# Worked example: refining a three-helix minibinder against a STAS/SEC14 domain

The target is a STAS/SEC14 domain-containing protein from Persicobacter: MIVFQTEYVDLIYNTEFQAVELIWKDVFTTEEYQKTVDEALRLMRVKKLSRWISDLRGLPSPPDHSLTWIGQQRFERVRKIPAMEVILITGTKASIMIYGQKMADILDKKFPNAHIQLEINRKNAHLWFQSPYQNTYRHPSLI
The binder is a 65-residue minibinder, which began as: SRKLILKVLSRLAKAINEADSREKFEEALKEAEKAKRIFKEQGIPPENIKIVEDLEGEVKENLAQ

This is the structural model for those sequences.
């Protein structure tokens, strides 16, 4: 179910996995990124979700300013989400794979009780949600 | 062997991401060929070799420009 839609992102309530899902489609400003993250977190609170899917495959270039913004945030409420699971779907563009690694590294440091995973496609992401902790290599199972 | 796969793919992705000249893309192409050789010699599943082939395609596209 699409919660809101812009030229740069779709925010989806994924009922199959009880997750927020972000499908990134274009470049965005830091302000647009902040608004999107705030709406996704609001959806997580309202629907009591602990799963986050960020599909990066539509990004035309790595939005490195998002790394800076994320690194500056305290996220005190997010830290309280038990067993939070985050999947970043990178595809096979080298620059986006490296961006995904950098984002996962930041998230792993900020949220030590979260499980952060990188995958190349939706099929692998779905498999991970079915058995996320068996043979876990956190975000490096792909890279 | 997952540690090996991660190391090889990260090195290749980094080489491609940092390439800013034809010479650097040609070096990245050599890294892609080395990655495929390593994976084949170690018996790595074909799906991981396909990831290398996708990255190699990215290098070839840049060299064609």
């Amino acid at each position: 179910m699409i919660v809101f839609q812009t030229e740069y992102v779709d925010l989806i309530y994924n009922t199959e996995f009880q997750a927020v899902e972000l499908i990134w489609k274009d470049v965005f400003t830091t302000e647009e990124y902040q608004k999107t993250v705030d709406e996704a977190l609001r959806l997580m609170r309202v629907k009591k979700l602990s799963r986050w899917i960020s599909d990066l495959r539509g990004l035309p270039s790595p939005p490195d300013h998002s790394l800076t913004w994320i690194g500056q945030q305290r996220f005190e409420r997010v830290r309280k989400i038990p067993a939070m699971e985050v999947i970043l779907i990178t595809g096979t563009k080298a620059s986006i794979m490296i961006y995904g690694q950098k984002m996962a590294d930041i998230l792993d440091k900020k949220f030590p009780n979260a499980h952060i995973q990188l995958e190349i496609n939706r099929k692998n992401a779905h498999l991970w949600f079915q058995s996320p902790y068996q043979n876990t290599y956190r975000h490096p199972s792909l890279i | 062997s997952r540690k090996l796969i991660l190391k090889v793919l990260s090195r290749l992705a980094k080489a491609i991401n940092e390439a800013d000249s034809r010479e650097k893309f040609e070096e990245a192409l050599k890294e892609a060929e080395k990655a495929k050789r390593i994976f084949k010699e170690q018996g790595i599943p074909p799906e991981n070799i396909k990831i290398v082939e996708d990255l190699e395609g990215e290098v070839k596209e840049n060299l064609a420009q």

The site on the target combines a helical stretch (A94, S95, M97, I98, Q101), a strand (Q117, L118, E119) and nearby loop residues, including T90, T92, K93, I120 and Y137. It is largely nonpolar, with a few polar or charged groups at its edges. In the starting design, two binder helices covered it. On helix 1, R2 lay against the target's Y137, L6 against I143, A13 against A94 and I98, I16 against A94, and N17 against S95 and I98, while S10 hydrogen-bonded to Q101. On helix 3, I51 met I120, D54 met T92, L55 met A94, and E58 rested on K93 and hydrogen-bonded to the backbone of A94.

All structures and effects described here were computed from models of the interface; none was measured by experiment. Each mutant was compared with the working design, meaning the best design up to that point.

1. The first mutant was L6I/E58F. In the starting design, L6 sat against the target's I143, while E58 rested on K93 and hydrogen-bonded to the backbone of A94. Predicted binding was reduced, so the starting sequence remained the working design. The mutant's placement was not predicted with confidence, and no new contacts can be read from it. One likely factor is that phenylalanine has no carboxylate with which to replace the hydrogen bond of E58.

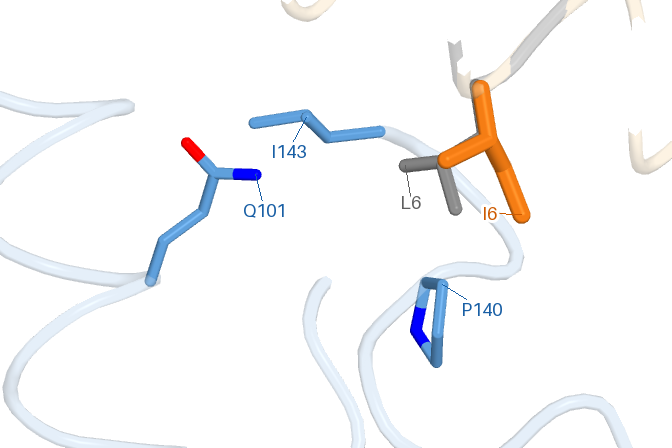
The mutation L6I laid onto the earlier pose, with the old side chain in gray, the new one in orange, and the target's Q101, P140 and I143 in blue. These views use one predicted model apiece and draw its polar contacts as dashes; only those that persist from model to model count as bonds in the text.

2. L6K/N17V changed two helix 1 positions. L6 touched the target's I143, and N17 lay against S95 and I98. Predicted binding was improved, and both mutations entered the working design. K6 now reached S141 as well as I143, and V17 added A94 to its earlier contacts. Elsewhere, I51 gained T92, while E58 lost its packing on K93. Valine probably suits the nonpolar surface of A94 and I98 better than polar asparagine does, although the two mutations were not tested apart.

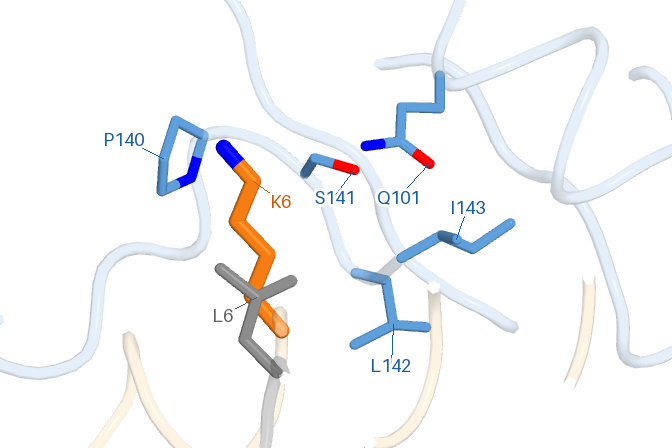
The mutation L6K near the target's Q101, P140, S141, L142 and I143.

3. N48F/D54R altered helix 3. N48 had no steady contact with the target, whereas D54 packed on T92 and hydrogen-bonded to it. The outcome was reduced predicted binding, and the working design was kept. No reliable pose emerged for the mutant. Replacing D54 with arginine reverses the charge and removes the acid that had bonded to T92, which may have contributed, but the effect of F48 cannot be separated from it.

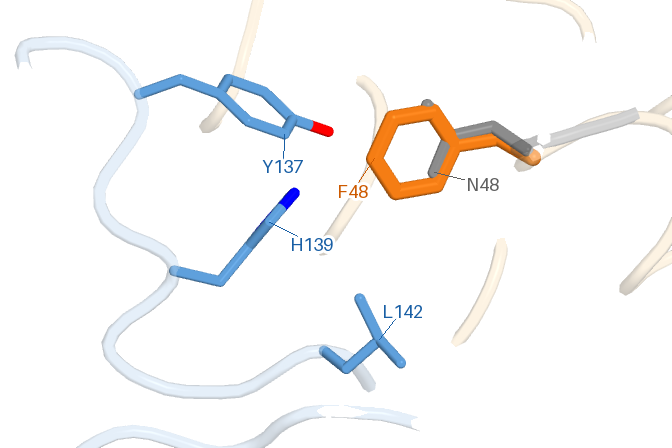
The mutation N48F laid onto the earlier pose, near the target's Y137, H139 and L142.

4. K14L/I51V paired one position from each contacting helix. K14 only grazed the target's I98, and I51 packed on T92 and I120. Predicted binding was strongly improved, and L14 and V51 were carried forward. L14 now packed firmly on I98, while V51 kept both contacts of the isoleucine before it. A nonpolar side chain facing I98 is a plausible source of the gain, but the mutations were made together and the credit remains shared.

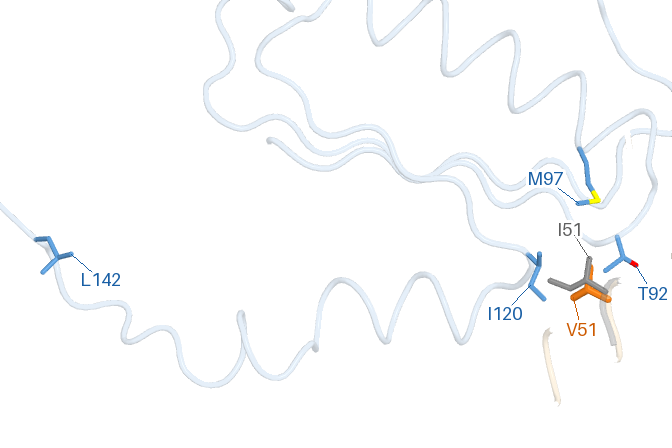
The mutation I51V near the target's T92, M97, I120 and L142.

5. R2N/V51S came next. By this stage R2 formed a salt bridge with the target's E119, and V51 packed on T92 and I120. Predicted binding was strongly reduced, leaving the working design as it was. The model gave no dependable placement for N2 or S51. Asparagine carries no charge to pair with E119, and serine offers little nonpolar surface to I120; either loss, or both, could account for the drop.

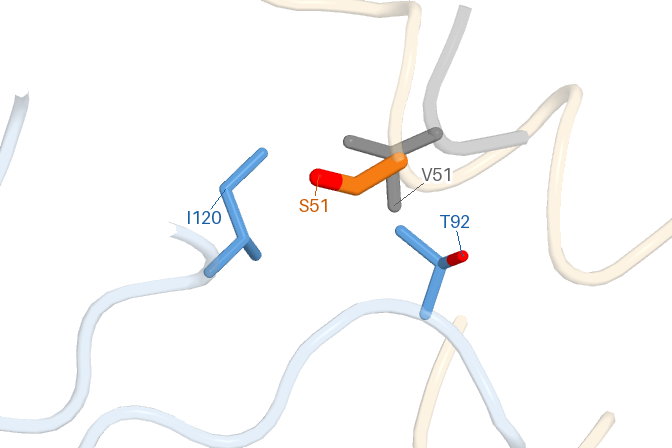
The mutation V51S laid onto the earlier pose, near the target's T92 and I120.

6. In S10A/E58L, both original residues made hydrogen bonds: S10 to the target's Q101, and E58 to the backbone of A94, with E58 also packing on K93 and A94. This mutant, too, had strongly reduced predicted binding and was set aside. Its pose was uncertain. Neither alanine nor leucine has a polar side-chain group, so both hydrogen bonds would be lost, which probably mattered more than any added nonpolar surface.

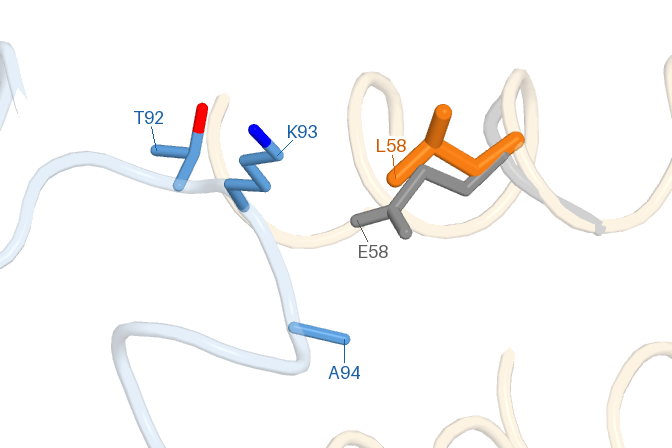
The mutation E58L laid onto the earlier pose, near the target's T92, K93 and A94.

7. A13Y/I16F placed aromatic rings at two helix 1 positions. A13 packed on the target's A94 and I98, and I16 on A94. Predicted binding fell strongly, and the working design stood. The new side chains could not be positioned with confidence. Both are larger than the residues they replaced, and probably too bulky for a helix lying close to A94, though the pair does not show which ring did more harm.

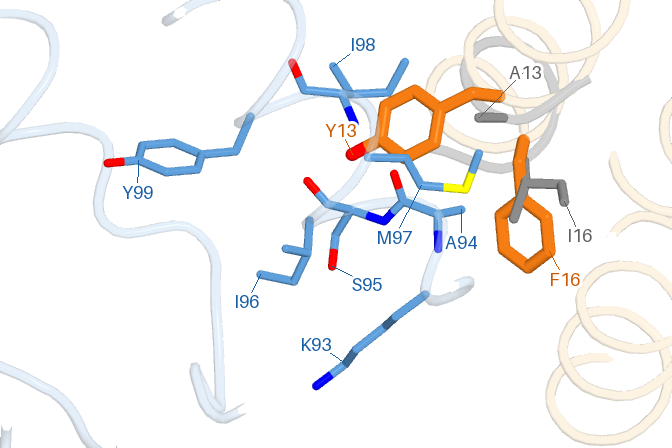
The mutations A13Y and I16F laid onto the earlier pose, near the target's K93, A94, S95, I96, M97, I98 and Y99.

8. R2Q/I16A returned to two positions already examined. R2 held its salt bridge with the target's E119, and I16 packed on A94. The result was again a strong reduction in predicted binding, and neither mutation was kept. No trustworthy contacts were modelled for Q2 or A16. Glutamine is polar but uncharged, and alanine is much smaller than isoleucine, so a lost salt bridge and thinner packing are both reasonable suspects.

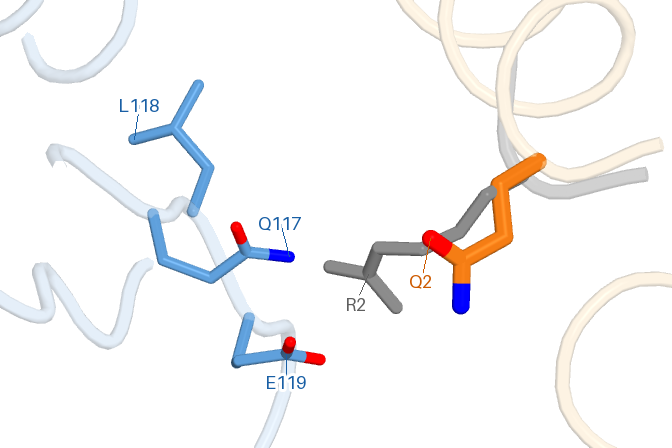
The mutation R2Q laid onto the earlier pose, near the target's Q117, L118 and E119.

9. S10Y was a single mutation. S10 hydrogen-bonded to the target's Q101. Predicted binding was improved, and Y10 joined the working design. The binder shifted on the target, and Y10 packed on M97, Q101 and L142 in place of the serine's hydrogen bond. K6 gained a hydrogen bond to the backbone of L118, while V51 lost its contact with I120. With no second mutation involved, the gain can be assigned to Y10, whose large aromatic ring probably covers more of this mostly nonpolar patch.

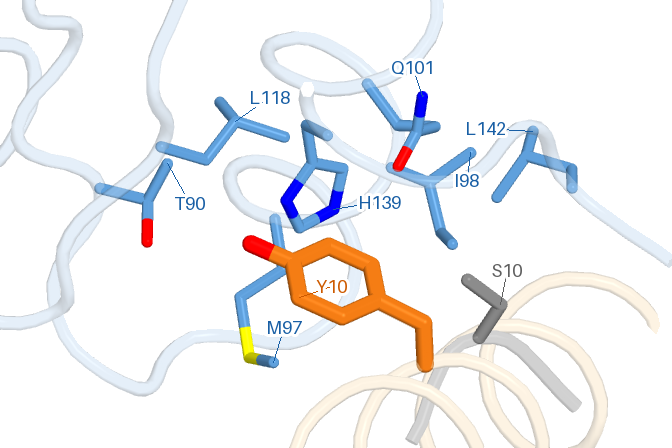
The mutation S10Y near the target's T90, M97, I98, Q101, L118, H139 and L142.

10. V51I/D54E made two conservative changes on helix 3. V51 packed on the target's T92, and D54 both packed on T92 and hydrogen-bonded to it. Even so, predicted binding was strongly reduced, and V51 and D54 stayed. The mutant had no well-defined pose. Glutamate keeps the negative charge but is longer, which may have suited T92 poorly; isoleucine had occupied position 51 in the starting design, yet the pair leaves its share of the blame open.

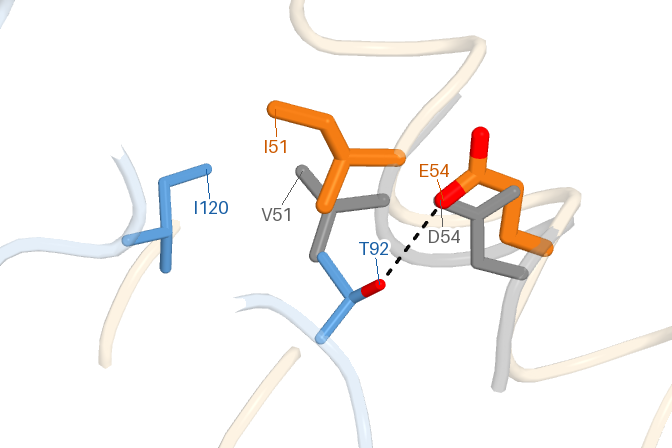
The mutations V51I and D54E near the target's T92 and I120.

11. L9F/R11W enlarged two helix 1 side chains. L9 only brushed the target's M97, and R11 had no steady contact. Predicted binding was strongly reduced, so the working design did not change. F9 did pack on M97 and I120, while W11 still touched nothing on the target. However, the binder shifted, and D54 lost T92 and L55 lost A94. The added bulk may have moved helix 3 away from its contacts, a cost larger than the gain at F9.

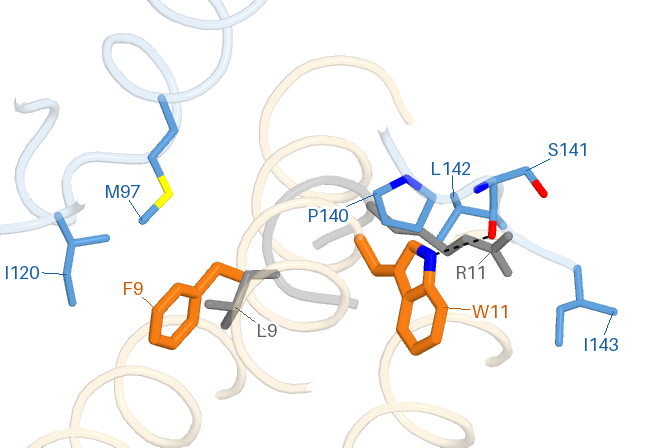
The mutations L9F and R11W near the target's M97, I120, P140, S141, L142 and I143.

12. R11A/I38G involved two residues, one on helix 1 and one on helix 2, that had no steady contact with the target. Predicted binding was nevertheless strongly reduced, and both mutations were dropped. A11 and G38 made no contacts either, but the pose shifted, and D54 and L55 again lost T92 and A94. Glycine is known to weaken helices, so a less stable binder fold is one possible explanation, although the contribution of A11 is unknown.

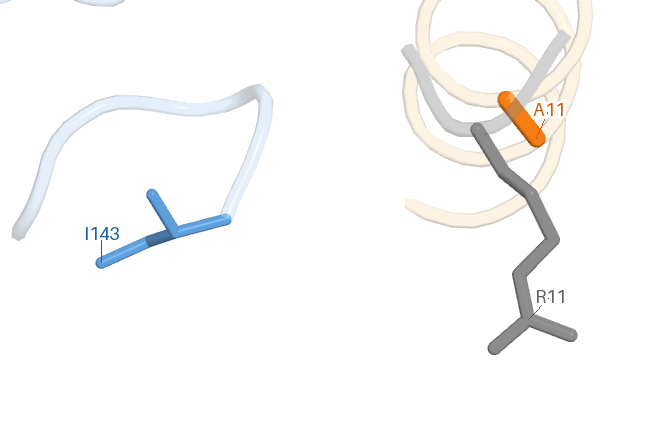
The mutation R11A near the target's I143.

13. S21T/A35I also lay away from the target: S21 in a loop and A35 on helix 2, neither in steady contact. Predicted binding was improved, and T21 and I35 were added to the working design. Neither new residue touched the target, but V51 recovered its packing on I120. The contacts do not explain how such distant changes helped; a subtle effect on the binder's own packing is possible, and the two mutations were not separated.

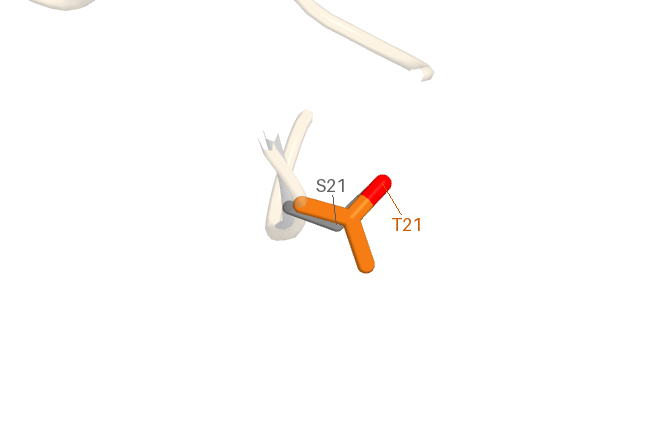
The mutation S21T, with no target residue close enough to be drawn.

14. K6R/V51L kept the general character of both side chains. K6 formed a salt bridge with the target's E119 and a hydrogen bond to the backbone of L118, and V51 packed on T92 and I120. Predicted binding was strongly reduced, and K6 and V51 were retained. R6 kept the salt bridge but lost the hydrogen bond, and R2 lost its own salt bridge with E119. L51 kept both contacts. The bulkier arginine may have disturbed the arrangement around E119, though L51 cannot be cleared.

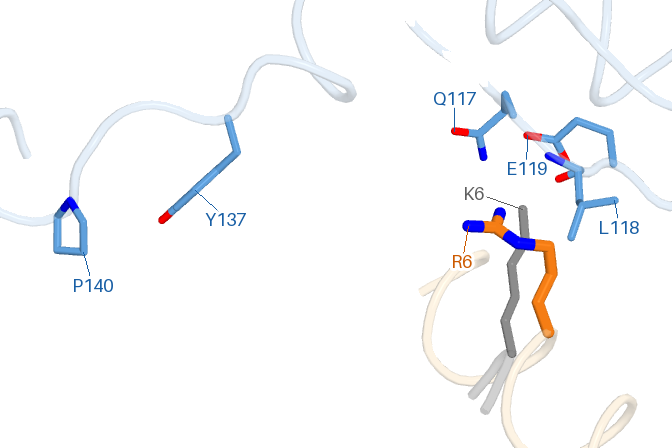
The mutation K6R near the target's Q117, L118, E119, Y137 and P140.

15. D20T was a single mutation in the loop after helix 1, where D20 had no steady contact with the target. Predicted binding was essentially unchanged, and D20 was kept. T20 made no contact either, which fits a position that plays no direct part in the interface.

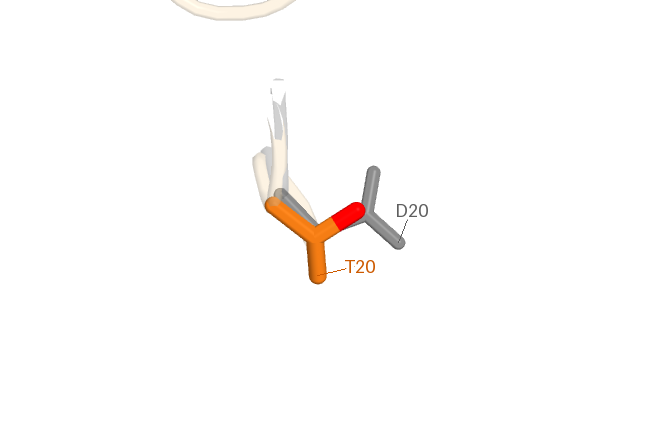
The mutation D20T, with no target residue close enough to be drawn.

16. K3V/A13L affected helix 1. K3 barely reached the target's Y137, while A13 packed on A94, M97 and I98. Predicted binding dropped strongly, and the working design was unaltered. V3 lost even the slight contact, and L13 touched the same three residues as alanine had. Yet the pose shifted: R2 lost E119, K6 lost the backbone of L118, and Y10 lost M97. The larger leucine may have pushed the helix outward, but V3 may also have contributed.

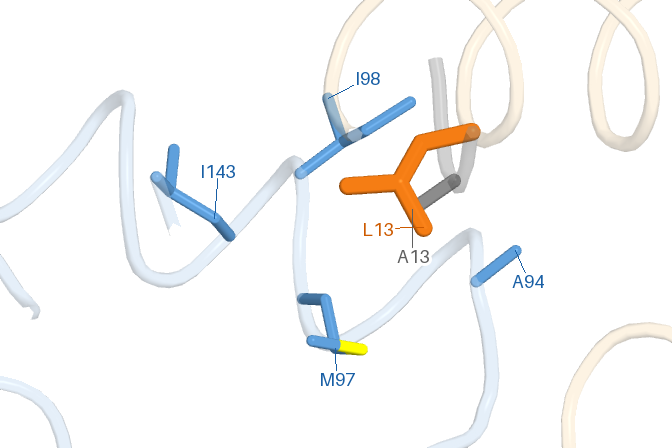
The mutation A13L near the target's A94, M97, I98 and I143.

17. Y10L/L14R revised two residues introduced earlier. Y10 packed on the target's M97, Q101 and L118, and L14 on I98. Predicted binding was about the same, and the working design kept Y10 and L14. L10 and R14 touched exactly the residues their predecessors had. Leucine is also nonpolar, and the carbon chain of arginine can pack on I98, which may be why little changed.

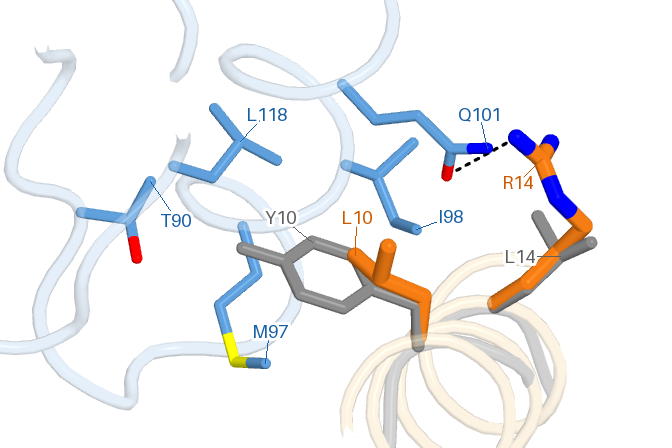
The mutations Y10L and L14R near the target's T90, M97, I98, Q101 and L118.

18. V8T/K60L changed one residue on helix 1 and one on helix 3, neither in steady contact with the target. Predicted binding was again unchanged within the resolution of the comparison, and neither mutation was adopted. T8 and L60 also made no steady contact, consistent with positions outside the interface.

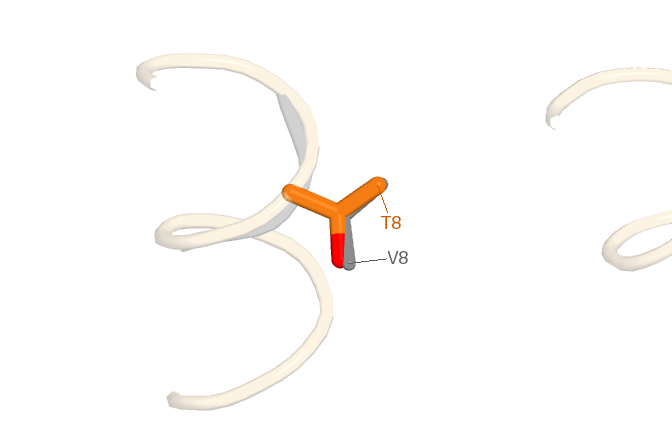
The mutation V8T, with no target residue close enough to be drawn.

The best design overall was therefore the one completed by S21T/A35I. It differs from the starting design by L6K, S10Y, K14L, N17V, S21T, A35I and I51V, its interface was modelled with confidence, and its predicted binding was strongly improved over the start: SRKLIKKVLYRLALAIVEADTREKFEEALKEAEKIKRIFKEQGIPPENIKVVEDLEGEVKENLAQ

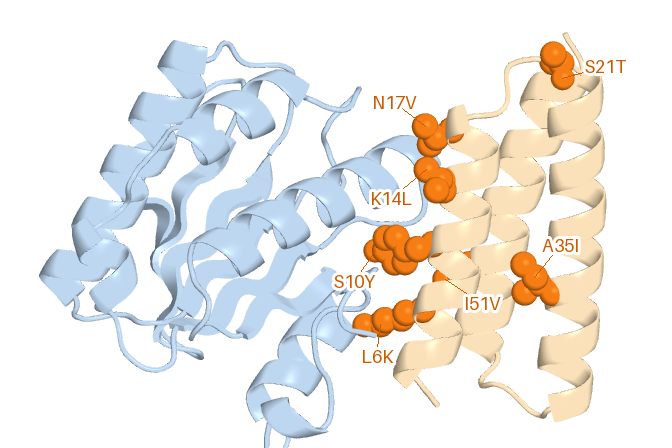
The whole final complex, with the target in pale blue, the binder in pale orange, and the side chains that differ from the starting design shown as orange spheres.

What does this target want from a binder? The predictions favor a helix 1 that lies close to the target's A94, M97 and I98. Position 13 should stay small: both mutants with a larger residue there lost heavily, though each carried a second mutation. Position 16 appears to need a medium-sized nonpolar residue, since isoleucine fared better than either phenylalanine or alanine, again in paired tests. Valine suits position 17, and position 14 accepted either leucine or arginine against I98. At position 10, tyrosine improved on serine by itself, and leucine seemed to serve about as well, so broad nonpolar cover appears to matter more than an aromatic ring.

At the end of helix 1, the predictions favor positive charge facing the target's E119. Both uncharged replacements of R2 accompanied large losses, and lysine at position 6 did better than arginine, subject to the same doubt about partners.

On helix 3, valine at position 51 packs on T92 and I120; serine, isoleucine and leucine all appeared in weaker mutants, but never alone. Aspartate at 54 and glutamate at 58 supply hydrogen bonds to T92 and to the backbone of A94, and no replacement tried at either position was successful. L55, which packs on A94 and M97, was never mutated, but its contact with A94 was lost in two of the weaker mutants.

The predictions advise against bulky residues where helix 1 sits closest, against giving up the charged and hydrogen-bonding groups at the edges, and against assuming that residues far from the target are neutral. D20T changed little, but R11A/I38G was costly and S21T/A35I helpful, all without touching the target.